The target was a bacterial arginine--tRNA ligase.

Target sequence: MLALVGDTAPYLQYAYSRIRSVFRRAGTAARPDAPVLLTEPAERALAIELLGFAAVVAEVEWSLEFHRLAGYLHRLATTFSAFYERCPVLRAPDELRESRLLLAELTARTLRHGLHLLGIRTVRRM

Starting nanobody, numbered sequentially along its chain: QVQLQESGGGLVQAGGSLRLSCAASGSVSSDDDMGWYRQAPGKQREFVAISKGEELYYAGSVKGRFTISRDNAKNTVYLQMNSLEPEDTAVYYCNVDPNFRLYWGQGTQVTVSA

Backbone model:
């Protein structure tokens, strides 16, 4: 297993756990058809990073360079942390809250899927 | 609001130990995540350790050398740092996440000399 992967896994697992806590407090799931509203630079940065996942997976499937996937997931978690810090989710009003919950859910799914591809387990419940 | 008071930083020789403390005041409960991040010169702020409920998360680079602990009665989180090396030199920041709103301390400098 890659040394970079082992060094970053706890951070990615914490990021995933934090997002699950947001949804437990919300008491609801993200709406899959919610409009995406990018009102802040941190929201746009997160959305752009999320769009990169498919390309990274395709590249890794060809090159077998799994450290690139680990690096991507670290950037995603870091980008999410900046978003979380600057953009309140549960306190956001109306459709902005729904948009931010959707961004959080997409981040959690991407982290879980990416960690699964690296052979690293994630824990949903705490 | 929430205020964070960090202490325990300083200069220490490689192989030495330091204990950081961070006391939170204001609207903070025992269920709120508390933890430590650090930022070395020219690098991004990085995760060090987090206390989340009964779970403890450690960066791979510090696991086995650093121990996070928490005194919920005092709303205080500690970072015991053993076997310090020059690469541990950084500003260490405490944070707390009450009601999913992050608060950061001002940071405390840790310098590890060869």
């Amino acid at each position: 297993m890659l040394a970079l992967v082992g060094d970053t896994a706890p951070y990615l697992q914490y990021a995933y756990s934090r997002i699950r806590s947001v949804f437990r407090r919300a008491g609801t799931a993200a709406r899959p058809d919610a409009p995406v509203l990018l009102t802040e630079p941190a929201e746009r940065a997160l959305a752009i990073e999320l769009l990169g996942f498919a390309a990274v997976v395709a590249e890794v499937e060809w090159s077998l360079e799994f450290h690139r996937l680990a690096g991507y997931l670290h950037r995603l978690a870091t980008t999410f942390s900046a978003f979380y810090e600057r953009c309140p989710v549960l306190r956001a009003p109306d459709e902005l809250r729904e948009s931010r919950l959707l961004l959080a859910e997409l981040t959690a799914r991407t982290l879980r899927h990416g960690l699964h591809l690296l052979g690293i387990r994630t824990v949903r419940r705490m | 609001q929430v205020q964070l008071q960090e202490s325990g930083g300083g200069l220490v020789q490689a192989g030495g130990s330091l204990r950081l403390s961070c006391a939170a005041s204001g609207s903070v409960s025992s269920d709120d995540d508390m933890g430590w991040y650090r930022q070395a010169p020219g690098k991004q702020r990085e995760f060090v350790a987090i206390s989340k409920g009964e779970e403890l998360y450690y960066a791979g680079s510090v696991k086995g050398r650093f121990t996070i602990s928490r005194d919920n009665a005092k709303n205080t989180v500690y970072l015991q740092m053993n076997s310090l090396e020059p690469e541990d030199t950084a500003v260490y920041y405490c944070n707390v996440d009450p009601n999913f709103r992050l608060y950061w301390g001002q940071g405390t400098q840790v310098t590890v000399s060869a």

All structures and effects on binding described here came from computation rather than measurement.

Our model estimated that changing the binder's Phe100 to Trp, in CDR3, greatly diminished binding. The phenylalanine had rested against the target's Ser21, Val22, Arg25, Tyr84 and Leu90, whereas tryptophan kept only Val22 and Tyr84. The binder's Tyr57, Arg101 and Leu102 also lost packing, which suggested that the larger ring fitted poorly and disturbed the surrounding interface. The starting design was kept.

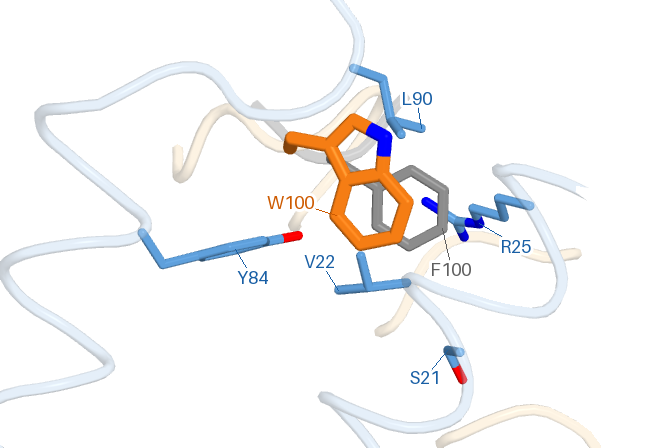
Phe100 to Trp beside the target's Ser21, Val22, Arg25, Tyr84 and Leu90, with the old side chain gray, the new one orange and target residues blue. Dashes in these pictures mark polar contacts in a single prediction; the text counts only contacts that most of the models share.

Ile50 to Arg with Tyr57 to Trp, both in CDR2, versus the starting design: predicted binding was far weaker. Both original residues had packed against the target's Tyr14, and Tyr57 also touched its Gln13 and Met126. The model could not place this variant with confidence. A long charged chain and a larger ring may have crowded Tyr14, but their effects could not be separated.

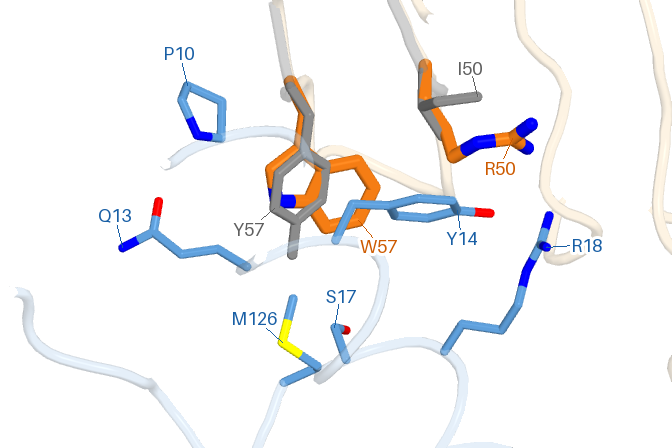
Ile50 to Arg and Tyr57 to Trp, laid onto the earlier pose near the target's Gln13, Tyr14 and Met126.

Ile50 to Val and Tyr58 to Trp, applied together in CDR2, yielded predicted binding about equal to the starting design's. Valine, which is isoleucine minus one carbon, still packed on the target's Tyr14. Binder position 58 only grazed the target's Pro10 with either ring. Although the binder's Tyr57 lost touch with Met126, the pair seemed tolerated, and with no gain it was not carried forward.

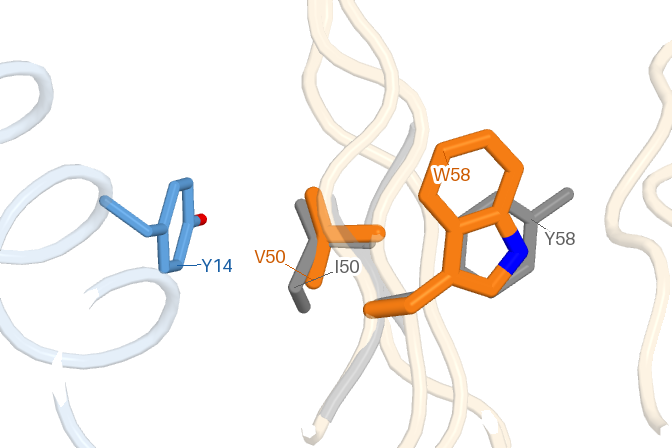
Ile50 to Val and Tyr58 to Trp, shown with the target's Tyr14.

The model estimated that Ile50 to Leu with Lys52 to His, also in CDR2, sharply reduced binding. Lys52 had lain against the target's Tyr14 and Ser17 and hydrogen bonded to Ser21, despite the like charge of Arg24 nearby. No reliable pose emerged. Histidine lacks lysine's reach, and leucine branches farther from the backbone than isoleucine, so either might have spoiled the fit at Tyr14.

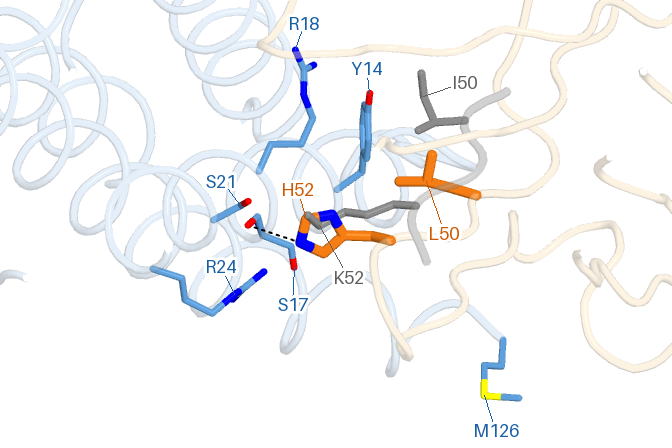
Ile50 to Leu and Lys52 to His near the target's Tyr14, Ser17, Ser21 and Arg24.

Tyr57 to Asn with CDR3's Leu102 to Val, against the starting design: much weaker in the prediction. The pair removed the ring that covered the target's Gln13 and Tyr14 and shortened the side chain lying on its Tyr84 and Glu85. The resulting pose was too uncertain to read, leaving open which loss mattered.

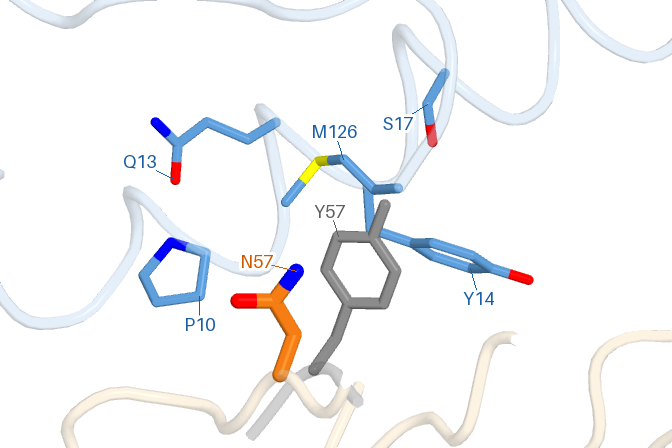
Tyr57 to Asn near the target's Gln13, Tyr14 and Met126.

Introducing Tyr58 to Leu and Phe100 to Asn yielded a binder predicted to hold the target more tightly. Leu58 remained at the fringe, scarcely meeting the target's Pro10. Asn100 gave up most of phenylalanine's packing but stayed against the target's Tyr84 and hydrogen bonded to it, while its backbone bonded to Arg91. Elsewhere, the binder's Gly60 gained a backbone hydrogen bond with Asp7 and its Asn99 settled against Arg25, though Tyr57 left Met126. The contacts hinted that a small polar residue suited position 100, but neither substitution was tested alone. Both were carried forward in what became the best design so far.

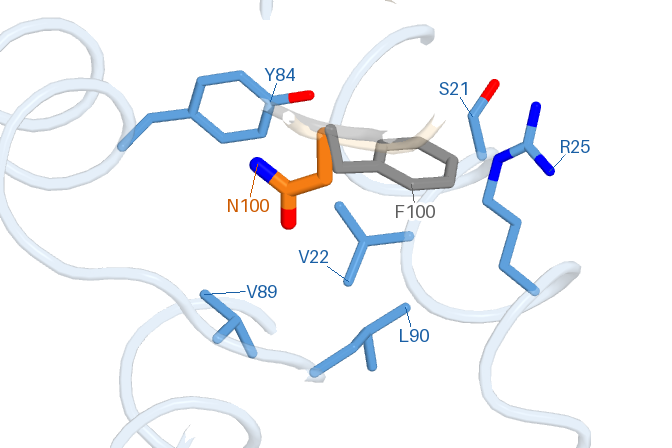
Phe100 to Asn among the target's Val22, Arg25, Tyr84, Val89 and Leu90.

By our model's estimate, Asn99 to Glu with Leu102 to Arg, both in CDR3, diminished binding. Asn99 had packed on and hydrogen bonded to the target's Arg25, which glutamate hardly reached despite its complementary charge. Arg102 formed a salt bridge with the target's Glu85, but left Tyr84 and came close to the positive Arg18. The binder's Asp97 also lost its hold on Tyr84, and Asn100 its bond to Arg91. The new salt bridge apparently could not pay for the disturbed loop.

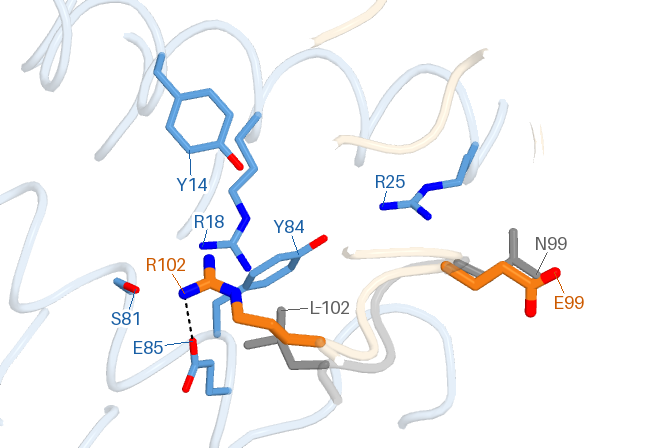
Asn99 to Glu and Leu102 to Arg near the target's Arg18, Arg25, Tyr84 and Glu85.

Ile50 to Leu with CDR3's Arg101 to Tyr, versus the best design so far: far weaker computed binding. Arg101 had packed against the target's Arg91, so removing that like charge might have seemed helpful, yet the variant had no dependable pose. Leu50 had now appeared in two such variants, which cast suspicion on it without clearing Tyr101.

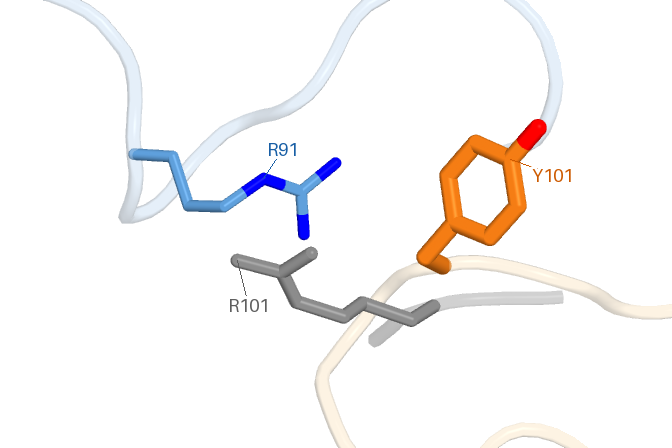
Arg101 to Tyr, laid onto the earlier pose beside the target's Arg91.

Tyr57 to Asp, applied alone, yielded a far looser predicted binder. The tyrosine had packed on the target's Gln13 and Tyr14, and without it the model found no convincing placement. Aspartate is short, charged and costly to strip of water, so it was probably a poor replacement for a broad ring on this helix. Here the loss could be assigned to a single substitution.

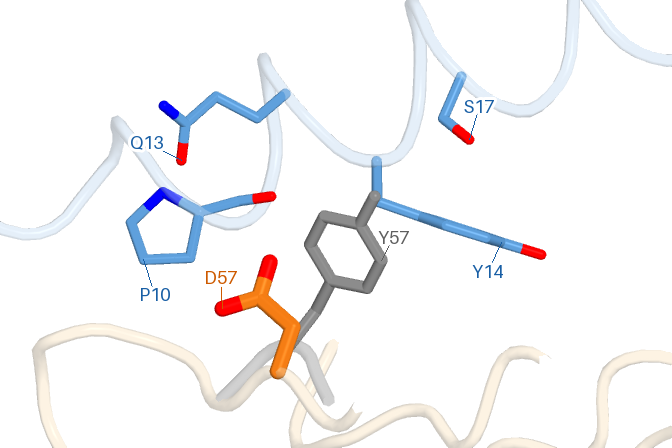
Tyr57 to Asp, laid onto the earlier pose near the target's Pro10, Gln13, Tyr14 and Ser17.

The model estimated that Ile50 to Leu combined with Tyr57 to Asp greatly weakened binding. Both positions had leaned on the target's Tyr14, and the pose was again uncertain. Since Asp57 alone had done as much, this showed only that leucine did not rescue it.

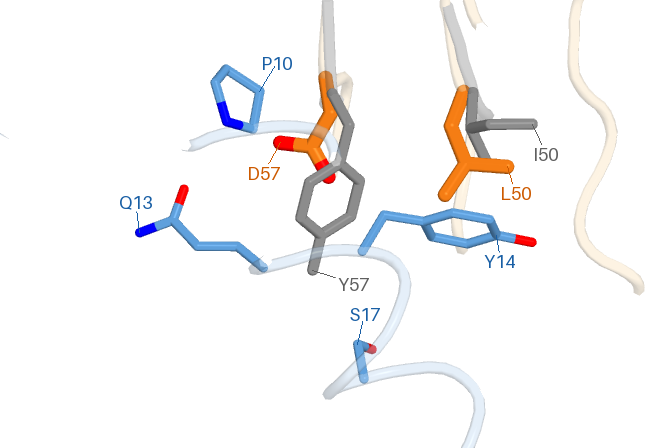
Ile50 to Leu and Tyr57 to Asp, laid onto the earlier pose near the target's Gln13 and Tyr14.

Asn99 to Tyr with Asn100 to Leu, compared with the best design so far: predicted to be much weaker. The asparagine side chains had hydrogen bonded to the target's Arg25 and Tyr84, respectively, and no trustworthy pose remained once they were replaced. Added bulk or lost polar bonds could have been responsible, at either position.

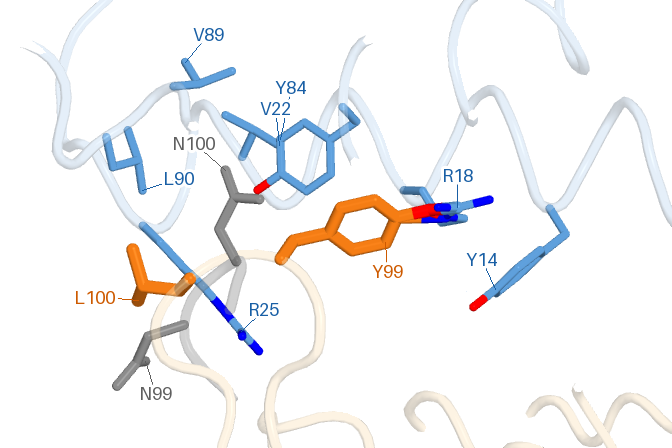
Asn99 to Tyr and Asn100 to Leu near the target's Arg25, Tyr84 and Val89.

Asn99 to Asp with Leu102 to Val yielded a tighter binder in the prediction. Aspartate, nearly the same shape as asparagine, turned the hydrogen bond with the target's Arg25 into a salt bridge, and its backbone bonded to Arg91. Valine kept the packing on the target's Tyr84 and Glu85, while the binder's Asn100 gained a hydrogen bond to the Tyr84 backbone. Compared with the earlier Glu99, this suggested that a negative charge needed the right reach, although the accompanying substitutions differed. It also made Asn57 the likelier cause of the earlier loss involving Val102. Both substitutions entered the best design so far.

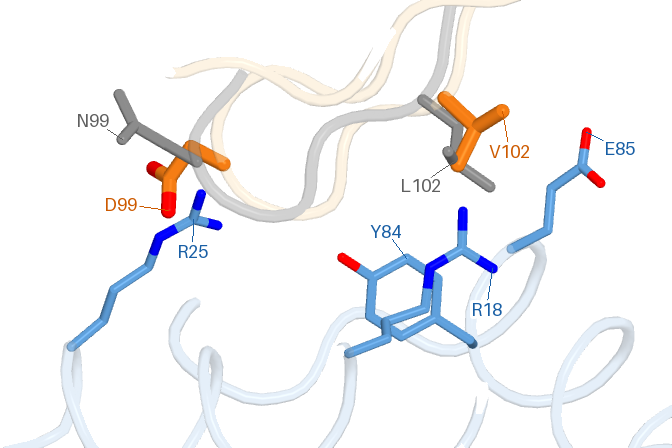
Asn99 to Asp and Leu102 to Val near the target's Arg18, Arg25, Tyr84 and Glu85.

Our model estimated that Asp33 to Trp, in CDR1, together with Ile50 to Val lowered binding. Asp33 had packed on and hydrogen bonded to the target's Tyr14. Tryptophan lost that bond and spread over Tyr14 and Ser17, while the binder's Lys52 stopped packing on both. Val50 still met Tyr14, and the binder's Phe47, Glu55 and Tyr57 picked up contacts, evidently without compensating. As valine had been tolerated before, crowding by tryptophan was the more plausible explanation.

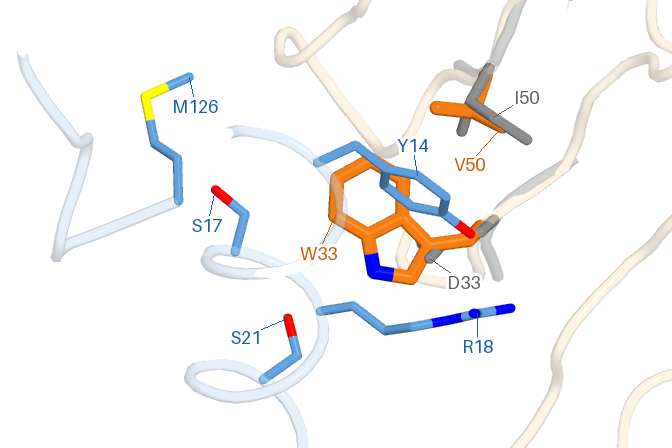
Asp33 to Trp and Ile50 to Val near the target's Tyr14, Ser17 and Ser21.

Arg101 to Trp versus the best design so far: weaker modelled binding. Tryptophan still packed on the target's Arg91 and removed the pairing of like charges, so the contacts did not explain the decline. An apparent repulsion was not a dependable guide to what should be replaced.

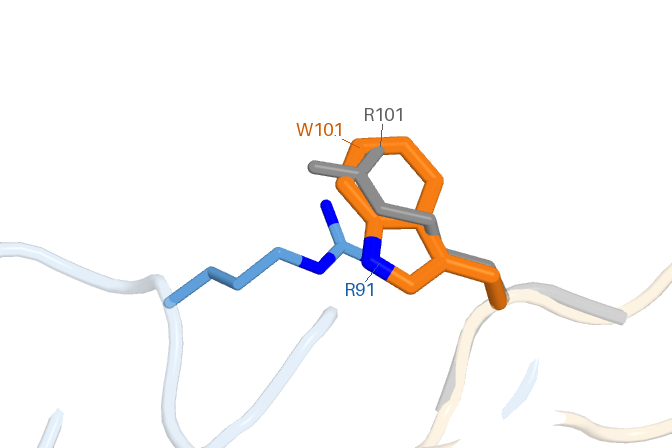
Arg101 to Trp beside the target's Arg91.

Tyr57 to Leu and Asn100 to Ile, applied to this binder, made it a much looser one in the model. In the best design so far, Tyr57 hydrogen bonded to the target's Ser17 as well as packing on Gln13 and Tyr14, and Asn100 bonded to the backbone of the target's Tyr84 and Val89. Purely hydrocarbon side chains can make none of those hydrogen bonds, which may be why no confident placement was found.

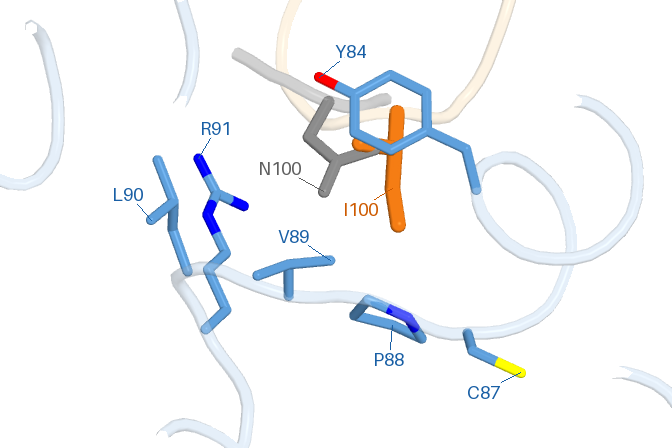
Asn100 to Ile near the target's Tyr84, Val89 and Arg91.

The model estimated that Tyr57 to Trp with Val102 to His cut binding steeply. The variant could not be positioned reliably. Tryptophan kept an aromatic surface but changed its shape and dropped the hydroxyl that had reached the target's Ser17. Histidine put a larger, polar ring where valine had met Tyr84 and Glu85. Either could have been at fault.

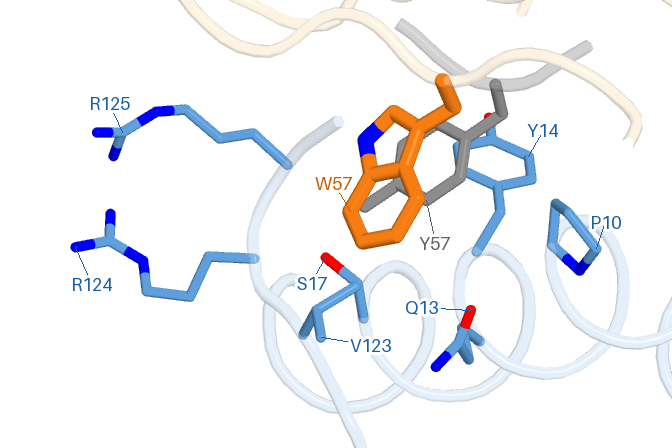
Tyr57 to Trp near the target's Pro10, Gln13, Tyr14 and Ser17.

Ile50 to Val with Tyr57 to Thr, against the best design so far: predicted weaker. Valine again maintained contact with the target's Tyr14. Threonine, however, packed only on Pro10, abandoning Gln13, Tyr14 and Ser17, and the binder's Phe47 lost its own contact with Pro10. Threonine has a hydroxyl, but presumably lacked the length and flat surface to do tyrosine's job.

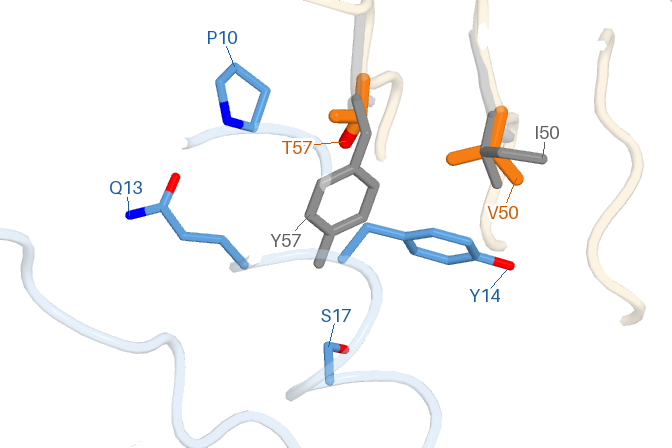
Ile50 to Val and Tyr57 to Thr near the target's Pro10, Gln13, Tyr14 and Ser17.

Making Tyr57 to Arg and Asp99 to Gly yielded a binder predicted to be far looser. The pair removed both the ring on the target's Tyr14 and the carboxylate paired with its Arg25, and left no credible pose. It also shifted the binder's charge toward positive, probably unhelpful against so arginine-rich a surface.

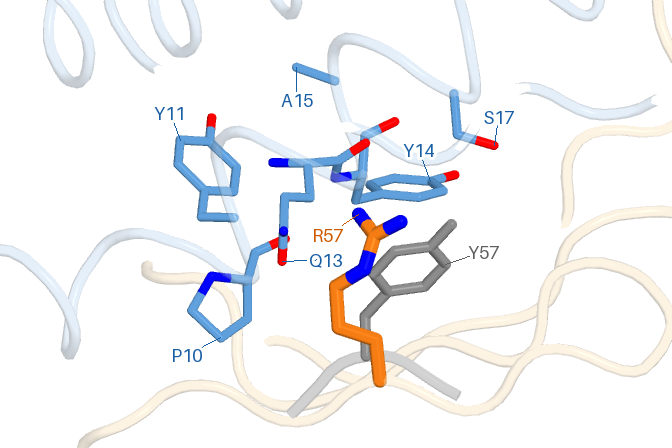
Tyr57 to Arg, laid onto the earlier pose near the target's Gln13, Tyr14 and Ser17.

Our model estimated that Asp33 to Pro boosted binding. Proline gave up the hydrogen bond to the target's Tyr14 but kept packing on it. The binder's Lys52 left Tyr14 and gained a hydrogen bond to Ser17, and its Asp99 packed against Arg25. Since both proline and tryptophan lost the Tyr14 bond, with opposite outcomes, fit seemed to matter more than that bond. A compact, uncharged ring may have suited the aromatic surface and stiffened CDR1. The substitution was kept.

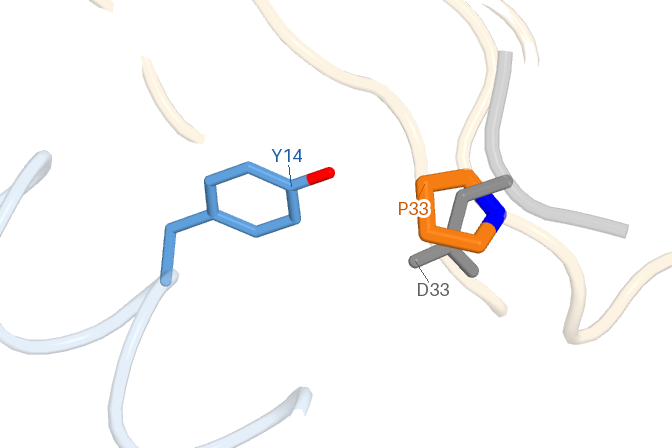
Asp33 to Pro beside the target's Tyr14.

This variant was the best overall, with a confidently modelled interface and far stronger predicted binding than the start. It carried Asp33 to Pro, Tyr58 to Leu, Asn99 to Asp, Phe100 to Asn and Leu102 to Val.

Final sequence: QVQLQESGGGLVQAGGSLRLSCAASGSVSSDDPMGWYRQAPGKQREFVAISKGEELYLAGSVKGRFTISRDNAKNTVYLQMNSLEPEDTAVYYCNVDPDNRVYWGQGTQVTVSA

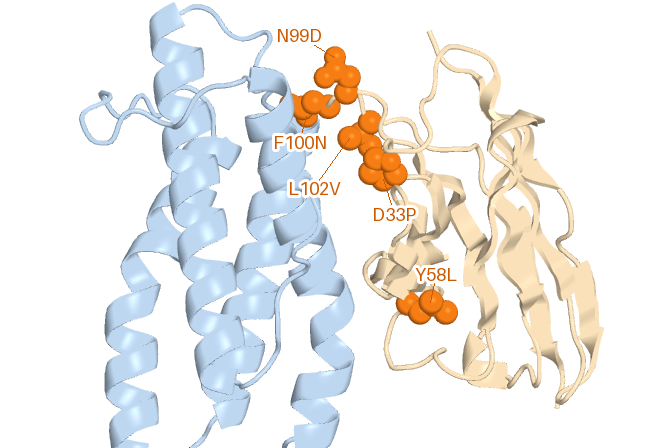
The final complex, with the target pale blue, the binder pale orange and side chains that differ from the start as orange spheres.

Around the target's Tyr14, the predictions favored close, uncrowded packing from the binder: proline at 33, isoleucine or perhaps valine at 50, and tyrosine at 57, which also reached Gln13 and Ser17. Every variant that replaced Tyr57 fared worse, as did every one with leucine or arginine at 50, though those two were never tested alone. Lys52 supplied hydrogen bonds to the target's Ser17 and Ser21, while position 58 contributed little contact.

Around the target's Arg25, Tyr84 and Glu85, the predictions favored small CDR3 side chains: aspartate at 99 for the salt bridge, asparagine at 100 for bonds to the target's backbone, and valine at 102 for packing. Arg101 was best retained despite the neighboring Arg91. The final model also paired the binder's Asp31 with Arg24, Asp97 with Arg18, Phe47 with Pro10 and Tyr11, Gly60 with Asp7, and Trp104 with Glu85, although those positions were never varied. The predictions argued against tryptophan at 100 or 101, probably at 33 too, and against long charged side chains that gain a salt bridge at the expense of the surrounding fit.